Target, calmodulin from Sordariomycetes: MMGSRVSGKELVHQQPSRDEFHRLSEDQRNQITEAFTVFDADKDGRIDYHEFRFSLRALGFDLPKQETFSYLTKYAIPPTAWPREKECAPIWREFTLPVFQGIAGKLMAERDPDTECRRAYHLFDTEGKGVITVEDLRRVMKEIGQSMEESELAAMIREFDADGKGGINEEEFVKVMMAKRQL
Starting design, a minibinder: MIKALIRVLKKLEEAGDDSEAKFAILKEFLKDMREESKENGSWAYLFYGIYMILLMMEEIKEDEEEEEEE

The predicted pose of the binder on its target:
């Protein structure tokens, strides 16, 4: 019944809690607001579904379309100019800043850096060999259309490879990435 | 890092369907992350930058396959 529920003179849509947002650090709250503001092209305090997905990616949240579409159906509202008598299909709805803050705030509060590092590891070690090697780095660089000197690729491995075995296992990757990650 | 990511994603949005422009934008982002790694003395920044590019490229491919106008 999203978007059609009425509790007054205007349609009332579900509102996500902003409790987590308000508990974030000032820097984190500013990052969320800045992402929204950058993608609010019309500067009307609303972002559409595509802008919403880009805003979440900018904050580091690469969510499946099924999940982001569920936020759309639950929390987004018709555009200001939408005729009040006409049903607004979810894909045309928009997110307000408070709604975005609630969604992104919860996602940021629930973020687990350890899990994210492990997700990243498996993008490098796609075959599940248990080590990231220079060959894996070379493959990834080719996939993104880039090249690096072999000495640099070797140096990348060497920083993480505590045992000198010629590759990075998952625990070494997580340990270094978490030690060097700025929050 | 978040500010740099916001800027890159805004540029990617503005590039629309221009694949050549998108790849140039990602190339510049990677160059920035490479420089940041050298300045900070750790390749972790470059690993993170590459990870972000891989996520962005997967999303771009999905959008191109699913979001072409019906």
């Amino acid at each position: 019944m999203m978007g059609s529920r009425v509790s007054g003179k205007e349609l009332v849509h579900q509102q996500p809690s902003r409790d987590e947002f308000h508990r974030l650090s000032e820097d984190q709250r500013n990052q969320i607001t800045e992402a929204f503001t950058v993608f609010d092209a019309d500067k009307d305090g609303r972002i559409d579904y595509h802008e919403f997905r880009f805003s979440l990616r900018a904050l580091g949240f690469d969510l499946p379309k099924q999940e982001t579409f569920s936020y759309l159906t639950k929390y987004a509202i018709p555009p200001t100019a939408w005729p009040r008598e006409k049903e607004c299909a979810p894909i045309w709805r928009e997110f307000t800043l408070p709604v975005f803050q609630g969604i992104a705030g919860k996602l940021m509060a629930e973020r687990d850096p350890d899990t994210e590092c492990r997700r990243a590891y498996h993008l490098f070690d796609t075959e599940g060999k248990g080590v990231i090697t220079v060959e894996d780095l070379r493959r990834v660089m080719k996939e993104i259309g880039q090249s690096m000197e072999e000495s640099e690729l070797a140096a990348m491995i060497r920083e993480f490879d505590a045992d000198g075995k010629g590759g990075i296992n998952e625990e070494e990757f997580v340990k270094v990435m978490m030690a060097k990650r700025q929050l | 890092m978040i500010k740099a990511l916001i800027r890159v994603l805004k540029k990617l949005e503005e590039a629309g369907d221009d694949s050549e422009a998108k790849f140039a934008i990602l190339k510049e982002f990677l160059k920035d992350m490479r420089e940041e790694s050298k300045e900070n003395g750790s390749w972790a920044y470059l690993f993170y930058g590459i990870y972000m590019i891989l996520l962005m490229m997967e999303e771009i491919k999905e959008d191109e396959e699913e979001e072409e106008e019906e």

Calmodulin is a calcium sensor that grips helical segments of its partners, and the binder here is also helical. Helix 1 of the binder lies along one target surface, where I6 and L9 meet the target's E34, A35, V38, F54, R57 and A58. Helix 3 runs across a second, greasier surface: binder F47 sits in a pocket formed by the target's F124, L137, M156, F160, I168, F173 and M177, with binder W43 beside it on E152, A155, M156 and E159. Further along helix 3, acidic binder residues face the target's R53, R57 and K65. Helix 2 touches the target only lightly, chiefly through a salt bridge from binder R34 to the target's E152.

Every structure and every verdict below is computed, not measured. Each candidate is compared with the incumbent, the best design so far, which at first is the starting design.

### Candidate 1: L9->A / D63->Y

This candidate swaps L9 in helix 1 for alanine and D63 in helix 3 for tyrosine. It ranks level with the incumbent, which stays. L9 packs on the target's F54, R57 and A58; the smaller A9 meets only F39 and A58. D63 makes salt bridges with the target's R53 and K65, whereas Y63 gives these up and packs on H50. The new aromatic contact may offset some of what is lost, but the paired swaps cannot be separated.

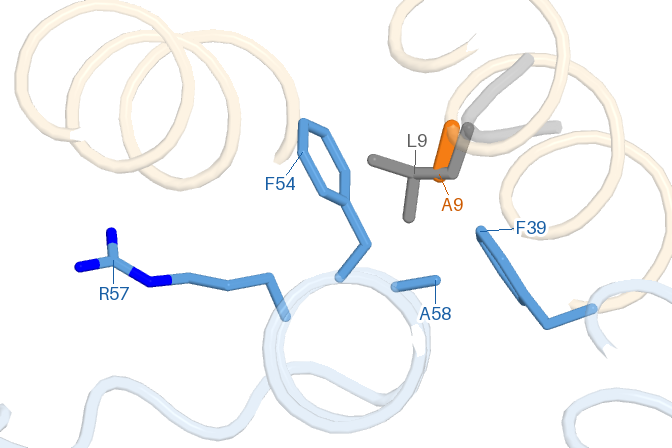
Binder swap L9->A, with the old side chain in gray, the new one in orange and target residues F39, F54, R57 and A58 in blue. Only one of the repeated predictions is pictured each time, with dashes for its possible hydrogen bonds; some don't hold up in repeat predictions, and the text doesn't count them.

### Candidate 2: F47->W

Here the phenylalanine in the helix 3 pocket becomes tryptophan. The candidate ranks worse, and the incumbent is kept. W47 holds every target contact of F47, adds I132, I157 and V176, and forms a hydrogen bond to the backbone of M156. By contacts alone this looks like a gain. The larger ring system may fit at some cost to its surroundings, since binder L5 and I6 each lose a helix 1 contact, but the contacts do not settle the matter.

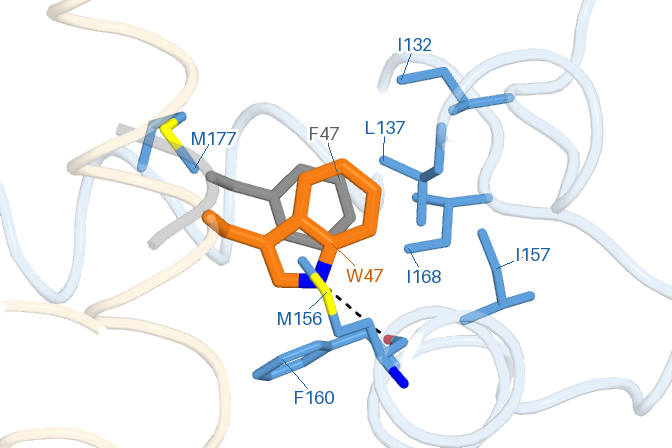
Binder swap F47->W among target residues I132, L137, M156, I157, F160, I168 and M177.

### Candidate 3: A44->M

A44, near the start of helix 3, is exchanged for methionine. The swap is predicted to impair binding, so the incumbent stands. A44 rests on the target's K180; M44 keeps that contact and adds M177. An extra hydrophobic contact therefore brings no predicted benefit. The longer side chain may be too bulky for this spot, though the contacts do not show it directly.

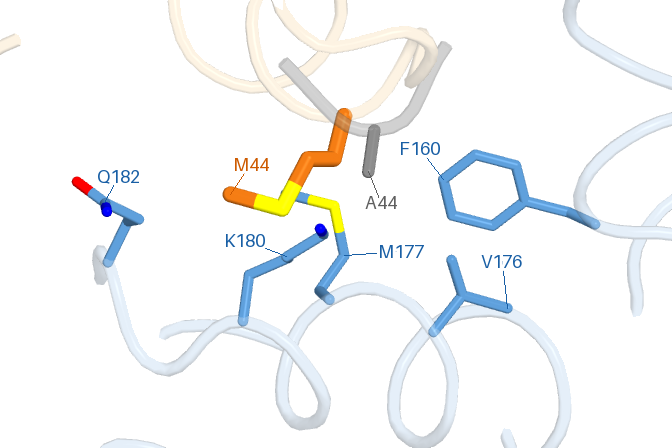
Binder swap A44->M beside target residues F160, V176, M177, K180 and Q182.

### Candidate 4: L9->M

L9 in helix 1 is replaced by methionine. Predicted affinity is essentially unchanged, and the incumbent remains. Both side chains pack on the target's F54, R57 and A58. Leucine and methionine are similar in size and both hydrophobic, which plausibly explains why this patch accepts either.

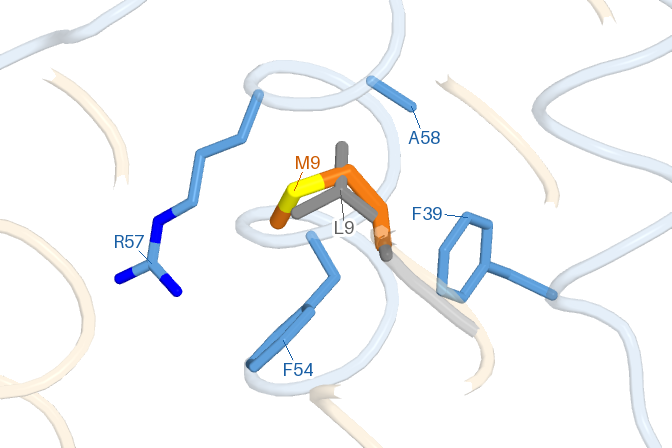
Binder swap L9->M over target residues F39, F54, R57 and A58.

### Candidate 5: W43->Y / F47->L

Two neighboring aromatic positions in helix 3 change together: W43 to tyrosine and F47 to leucine. The candidate ranks far worse, and the incumbent is retained. Y43 keeps the contacts of W43 with the target's E152, A155, M156 and E159, keeps the backbone hydrogen bond to E159, and adds F160. L47, by contrast, no longer reaches L137 or I168. A smaller, non-aromatic side chain probably fills the pocket less well, but the pairing leaves the share of each swap unknown.

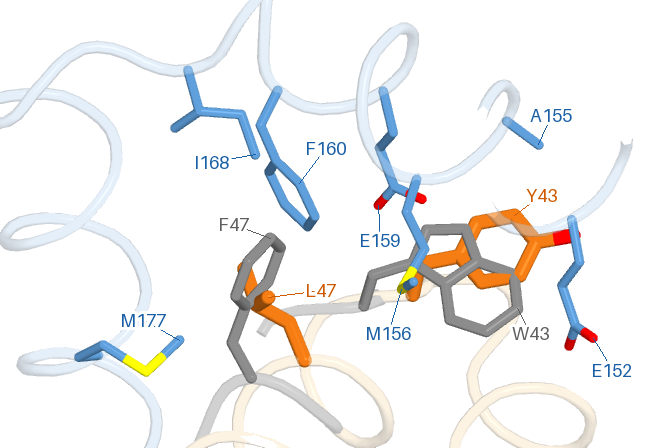
Binder swaps W43->Y and F47->L near target residues E152, A155, M156, E159, F160, I168 and M177.

### Candidate 6: L5->P

L5, early in helix 1, becomes proline. The result is a tie, and the incumbent is not replaced. L5 packs on the target's A58, while P5 has no lasting contact with the target. Nearby, binder L9 loses F54 and R57, but I6 gains Q31 and R7 forms a salt bridge with E34. Proline usually disturbs a helix; it may be tolerated here because the position lies close to the chain's start.

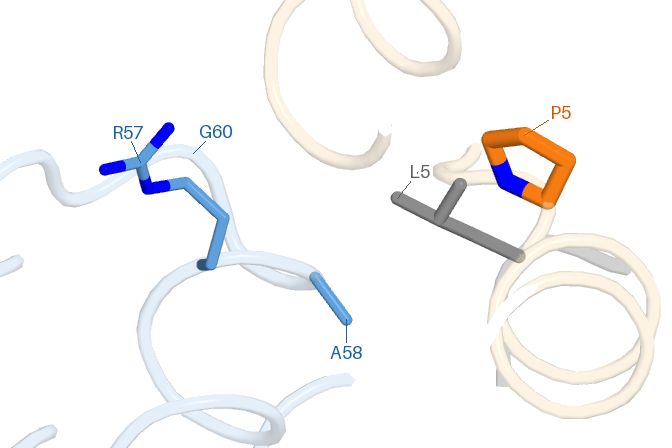
Binder swap L5->P near target residues R57, A58 and G60.

### Candidate 7: L9->M / K10->Y

Two adjacent helix 1 residues change, L9 to methionine and K10 to tyrosine. The candidate is expected neither to help nor to hurt, and the incumbent stays. M9 repeats the contacts of L9. K10 packs on the target's V38 and F39 and hydrogen-bonds to the backbone of V38; Y10 keeps the packing but drops the hydrogen bond. Tyrosine's aromatic ring may make up for that loss against these hydrophobic neighbors.

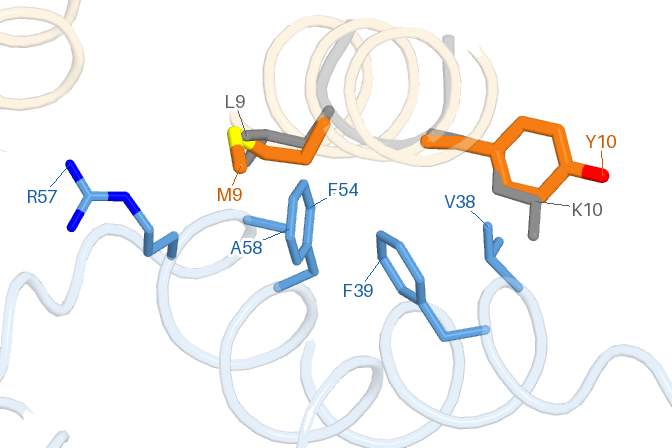
Binder swaps L9->M and K10->Y beside target residues V38, F39, F54, R57 and A58.

### Candidate 8: E13->M / E59->F

Two glutamates give way to hydrophobic residues, E13 in helix 1 to methionine and E59 in helix 3 to phenylalanine. The pair is predicted to improve binding, and this candidate becomes the incumbent. E13 packs on the target's F39 and F54 but sits close to E51, a like charge. M13 keeps both aromatic contacts and also packs on H50 and E51. E59 forms salt bridges with R53 and R57; F59 trades them for packing on R53, F54 and R57, while binder E66 picks up a salt bridge to R53. Relief of the repulsion near E51 is a likely contributor, but the two swaps share the credit.

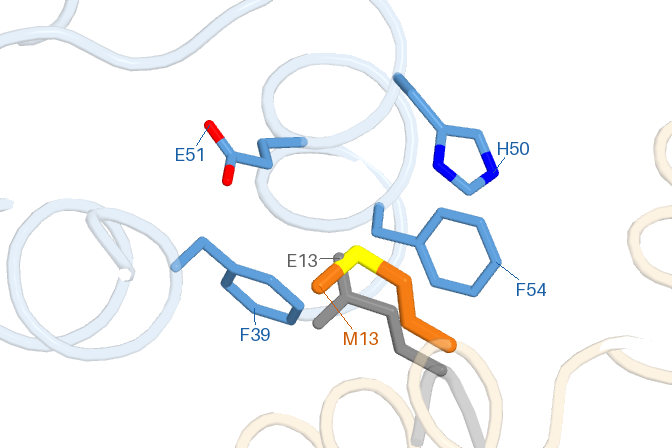
Binder swap E13->M among target residues F39, H50, E51 and F54.

### Candidate 9: F47->W

The pocket phenylalanine is again swapped for tryptophan, now alongside M13 and F59. This time the candidate ranks better and becomes the new incumbent. W47 retains all of F47's target contacts, adds I132 and I157, and hydrogen-bonds to the backbone of M156. A large aromatic side chain with one polar group suits a hydrophobic pocket that offers a hydrogen-bonding partner. The same swap ranks worse on the starting design with much the same contacts, so its value appears to depend on the rest of the binder, in a way the contacts do not explain.

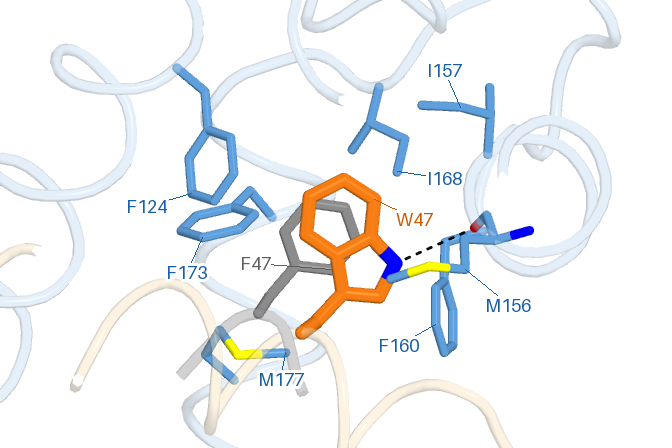
Binder swap F47->W in the pocket of target residues F124, M156, I157, F160, I168, F173 and M177.

### Candidate 10: A44->G

A44 is trimmed to glycine. The swap is expected to reduce affinity, and the incumbent holds. In the incumbent, A44 packs on the target's F160 and K180; G44 makes only faint contact with E159, F160, V176 and K180. Binder Y48 gains K180 and R181, evidently without compensating. Glycine removes the small hydrophobic side chain and also tends to loosen a helix, and either effect could contribute.

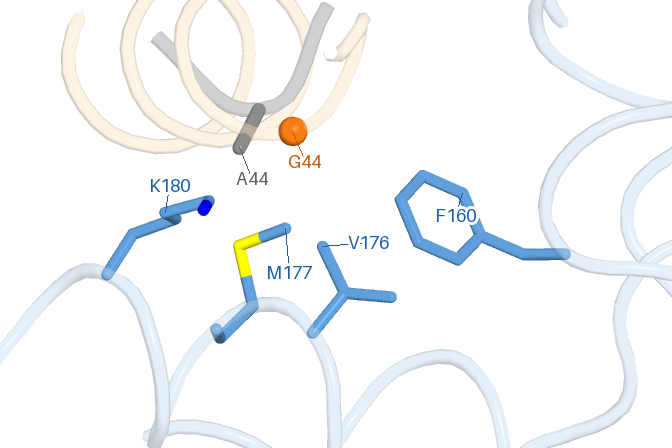
Binder swap A44->G near target residues F160, V176, M177 and K180.

### Candidate 11: L54->I / M57->R

Two helix 3 residues change: L54 to isoleucine and M57 to arginine. The candidate ranks far worse, leaving the incumbent in place. I54 packs on the target's L123, F124 and V140 exactly as L54 does. R57 keeps M57's contact with I144 and adds a hydrogen bond to the backbone of E143, but the salt bridge from binder E58 to the target's R119 disappears. Placing a charge where a hydrophobic side chain meets I144 may be costly, although this pair cannot assign the blame.

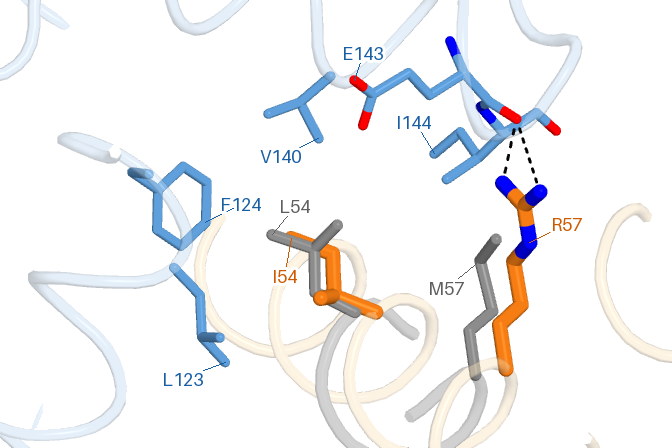
Binder swaps L54->I and M57->R with target residues L123, F124, V140, E143 and I144.

### Candidate 12: M56->F

M56 in helix 3 becomes phenylalanine. Predicted binding hardly moves, and the incumbent remains. M56 has no steady contact with the target; F56 packs on R57, and binder Y45 gains a hydrogen bond to K180. The position probably lies too near the edge of the interface for one added contact to matter much.

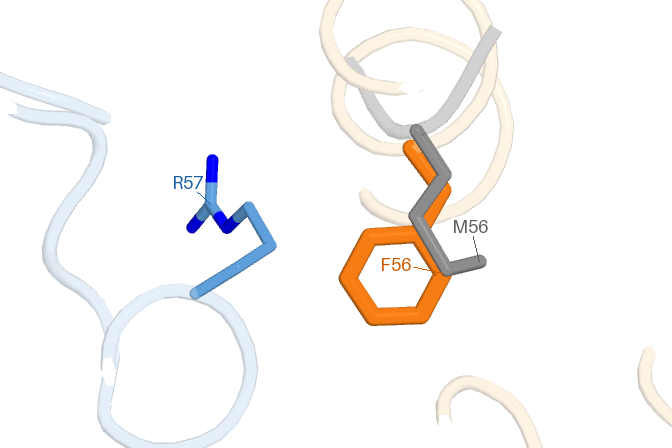
Binder swap M56->F beside target residue R57.

### Candidate 13: I6->V / E62->R

I6 in helix 1 is shortened to valine, and E62 in helix 3 changes charge to arginine. Together they are predicted to impair binding, so the incumbent is kept. V6 still packs on the target's V38 and A58 and gains F39, but loses E34 and A35. R62 turns a like-charge approach to the target's D62 into a salt bridge, while binder F59 loses R53 and F54. The smaller V6 may cover less of its patch, but neither swap can be blamed alone.

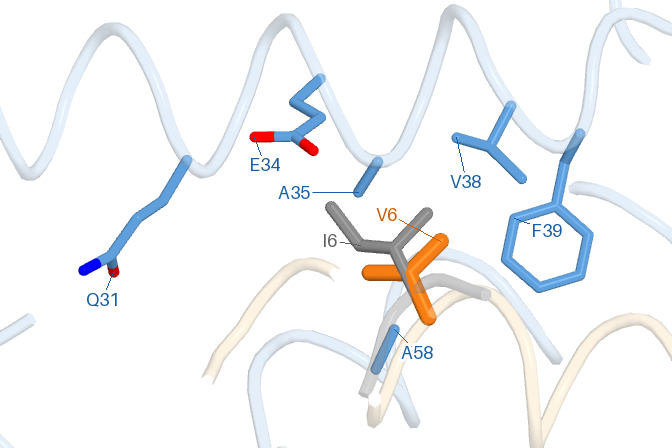
Binder swap I6->V near target residues Q31, E34, A35, V38, F39 and A58.

### Candidate 14: M57->R

The arginine at position 57 now appears alone. It ranks far worse, and the incumbent stands. R57 again packs on the target's I144 and hydrogen-bonds to the backbone of E143, and the salt bridge between binder E58 and the target's R119 is again missing. The single swap is thus enough for a large predicted loss, consistent with a charged side chain being poorly suited here.

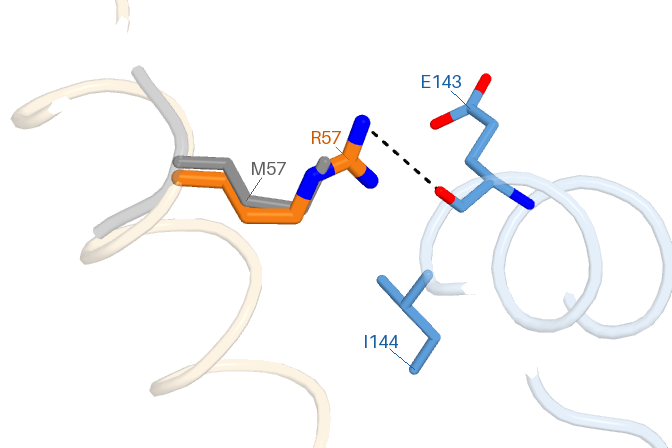
Binder swap M57->R beside target residues E143 and I144.

### Candidate 15: L9->A

L9 is cut back to alanine, this time without a change at D63. The candidate ranks far worse, and the incumbent is unchanged. L9 packs on the target's F54, R57 and A58; A9 keeps only A58. The loss of hydrophobic bulk is a plausible cause. On the starting design, together with Y63, the same swap ranks level, so its cost may depend on the other residues present.

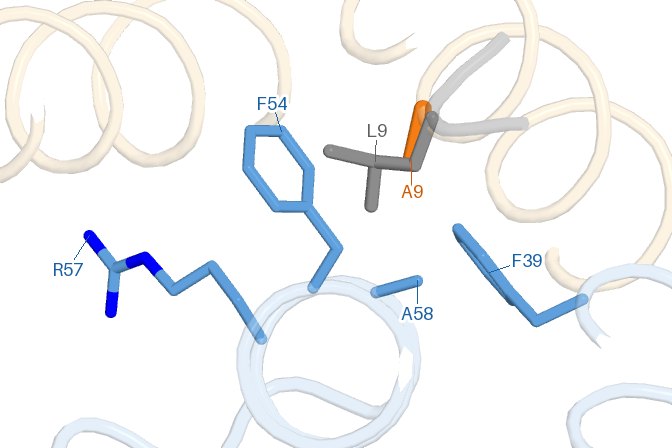
Binder swap L9->A over target residues F39, F54, R57 and A58.

### What this target wants from a binder

The best design overall is the one reached with candidate 9. It carries E13->M / E59->F / F47->W and ranks better than the starting design.

Final design: MIKALIRVLKKLMEAGDDSEAKFAILKEFLKDMREESKENGSWAYLWYGIYMILLMMEFIKEDEEEEEEE

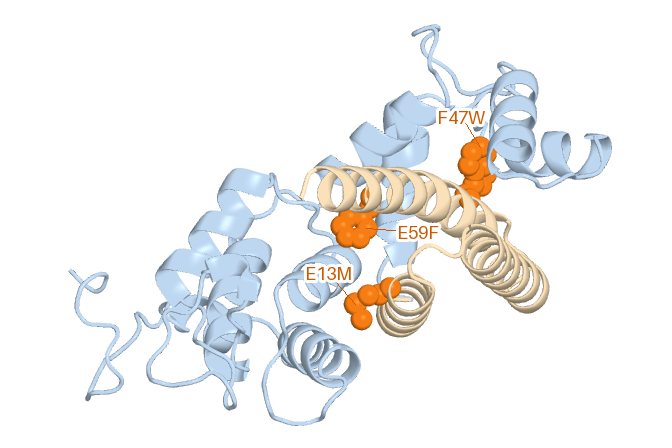
The whole final complex, with the target in pale blue, the binder in pale orange and the side chains that differ from the start as orange spheres.

The predictions favor a large aromatic residue at binder position 47, in the pocket around the target's F124, M156, F160 and F173. Tryptophan is preferred once M13 and F59 are present, phenylalanine before that. Leucine there looks risky, though it is tried only alongside W43->Y.

On helix 1, position 9 calls for a long hydrophobic side chain: leucine and methionine rank alike, while alanine is costly in the final background. Hydrophobic residues at 13 and 59 are favored as a pair, near the target's F39, E51, F54 and R57. Isoleucine at 6 is the safer choice, but the evidence against valine is tied to E62->R.

On helix 3, position 57 should stay uncharged and hydrophobic against the target's I144, since arginine fares badly both times. Position 44 favors alanine: methionine ranks worse in the starting design and glycine worse in the later one. Positions 5, 10 and 56 look tolerant of the swaps tried. More contacts alone do not guarantee a better prediction, and a swap that fails in one background may deserve another trial after its surroundings change.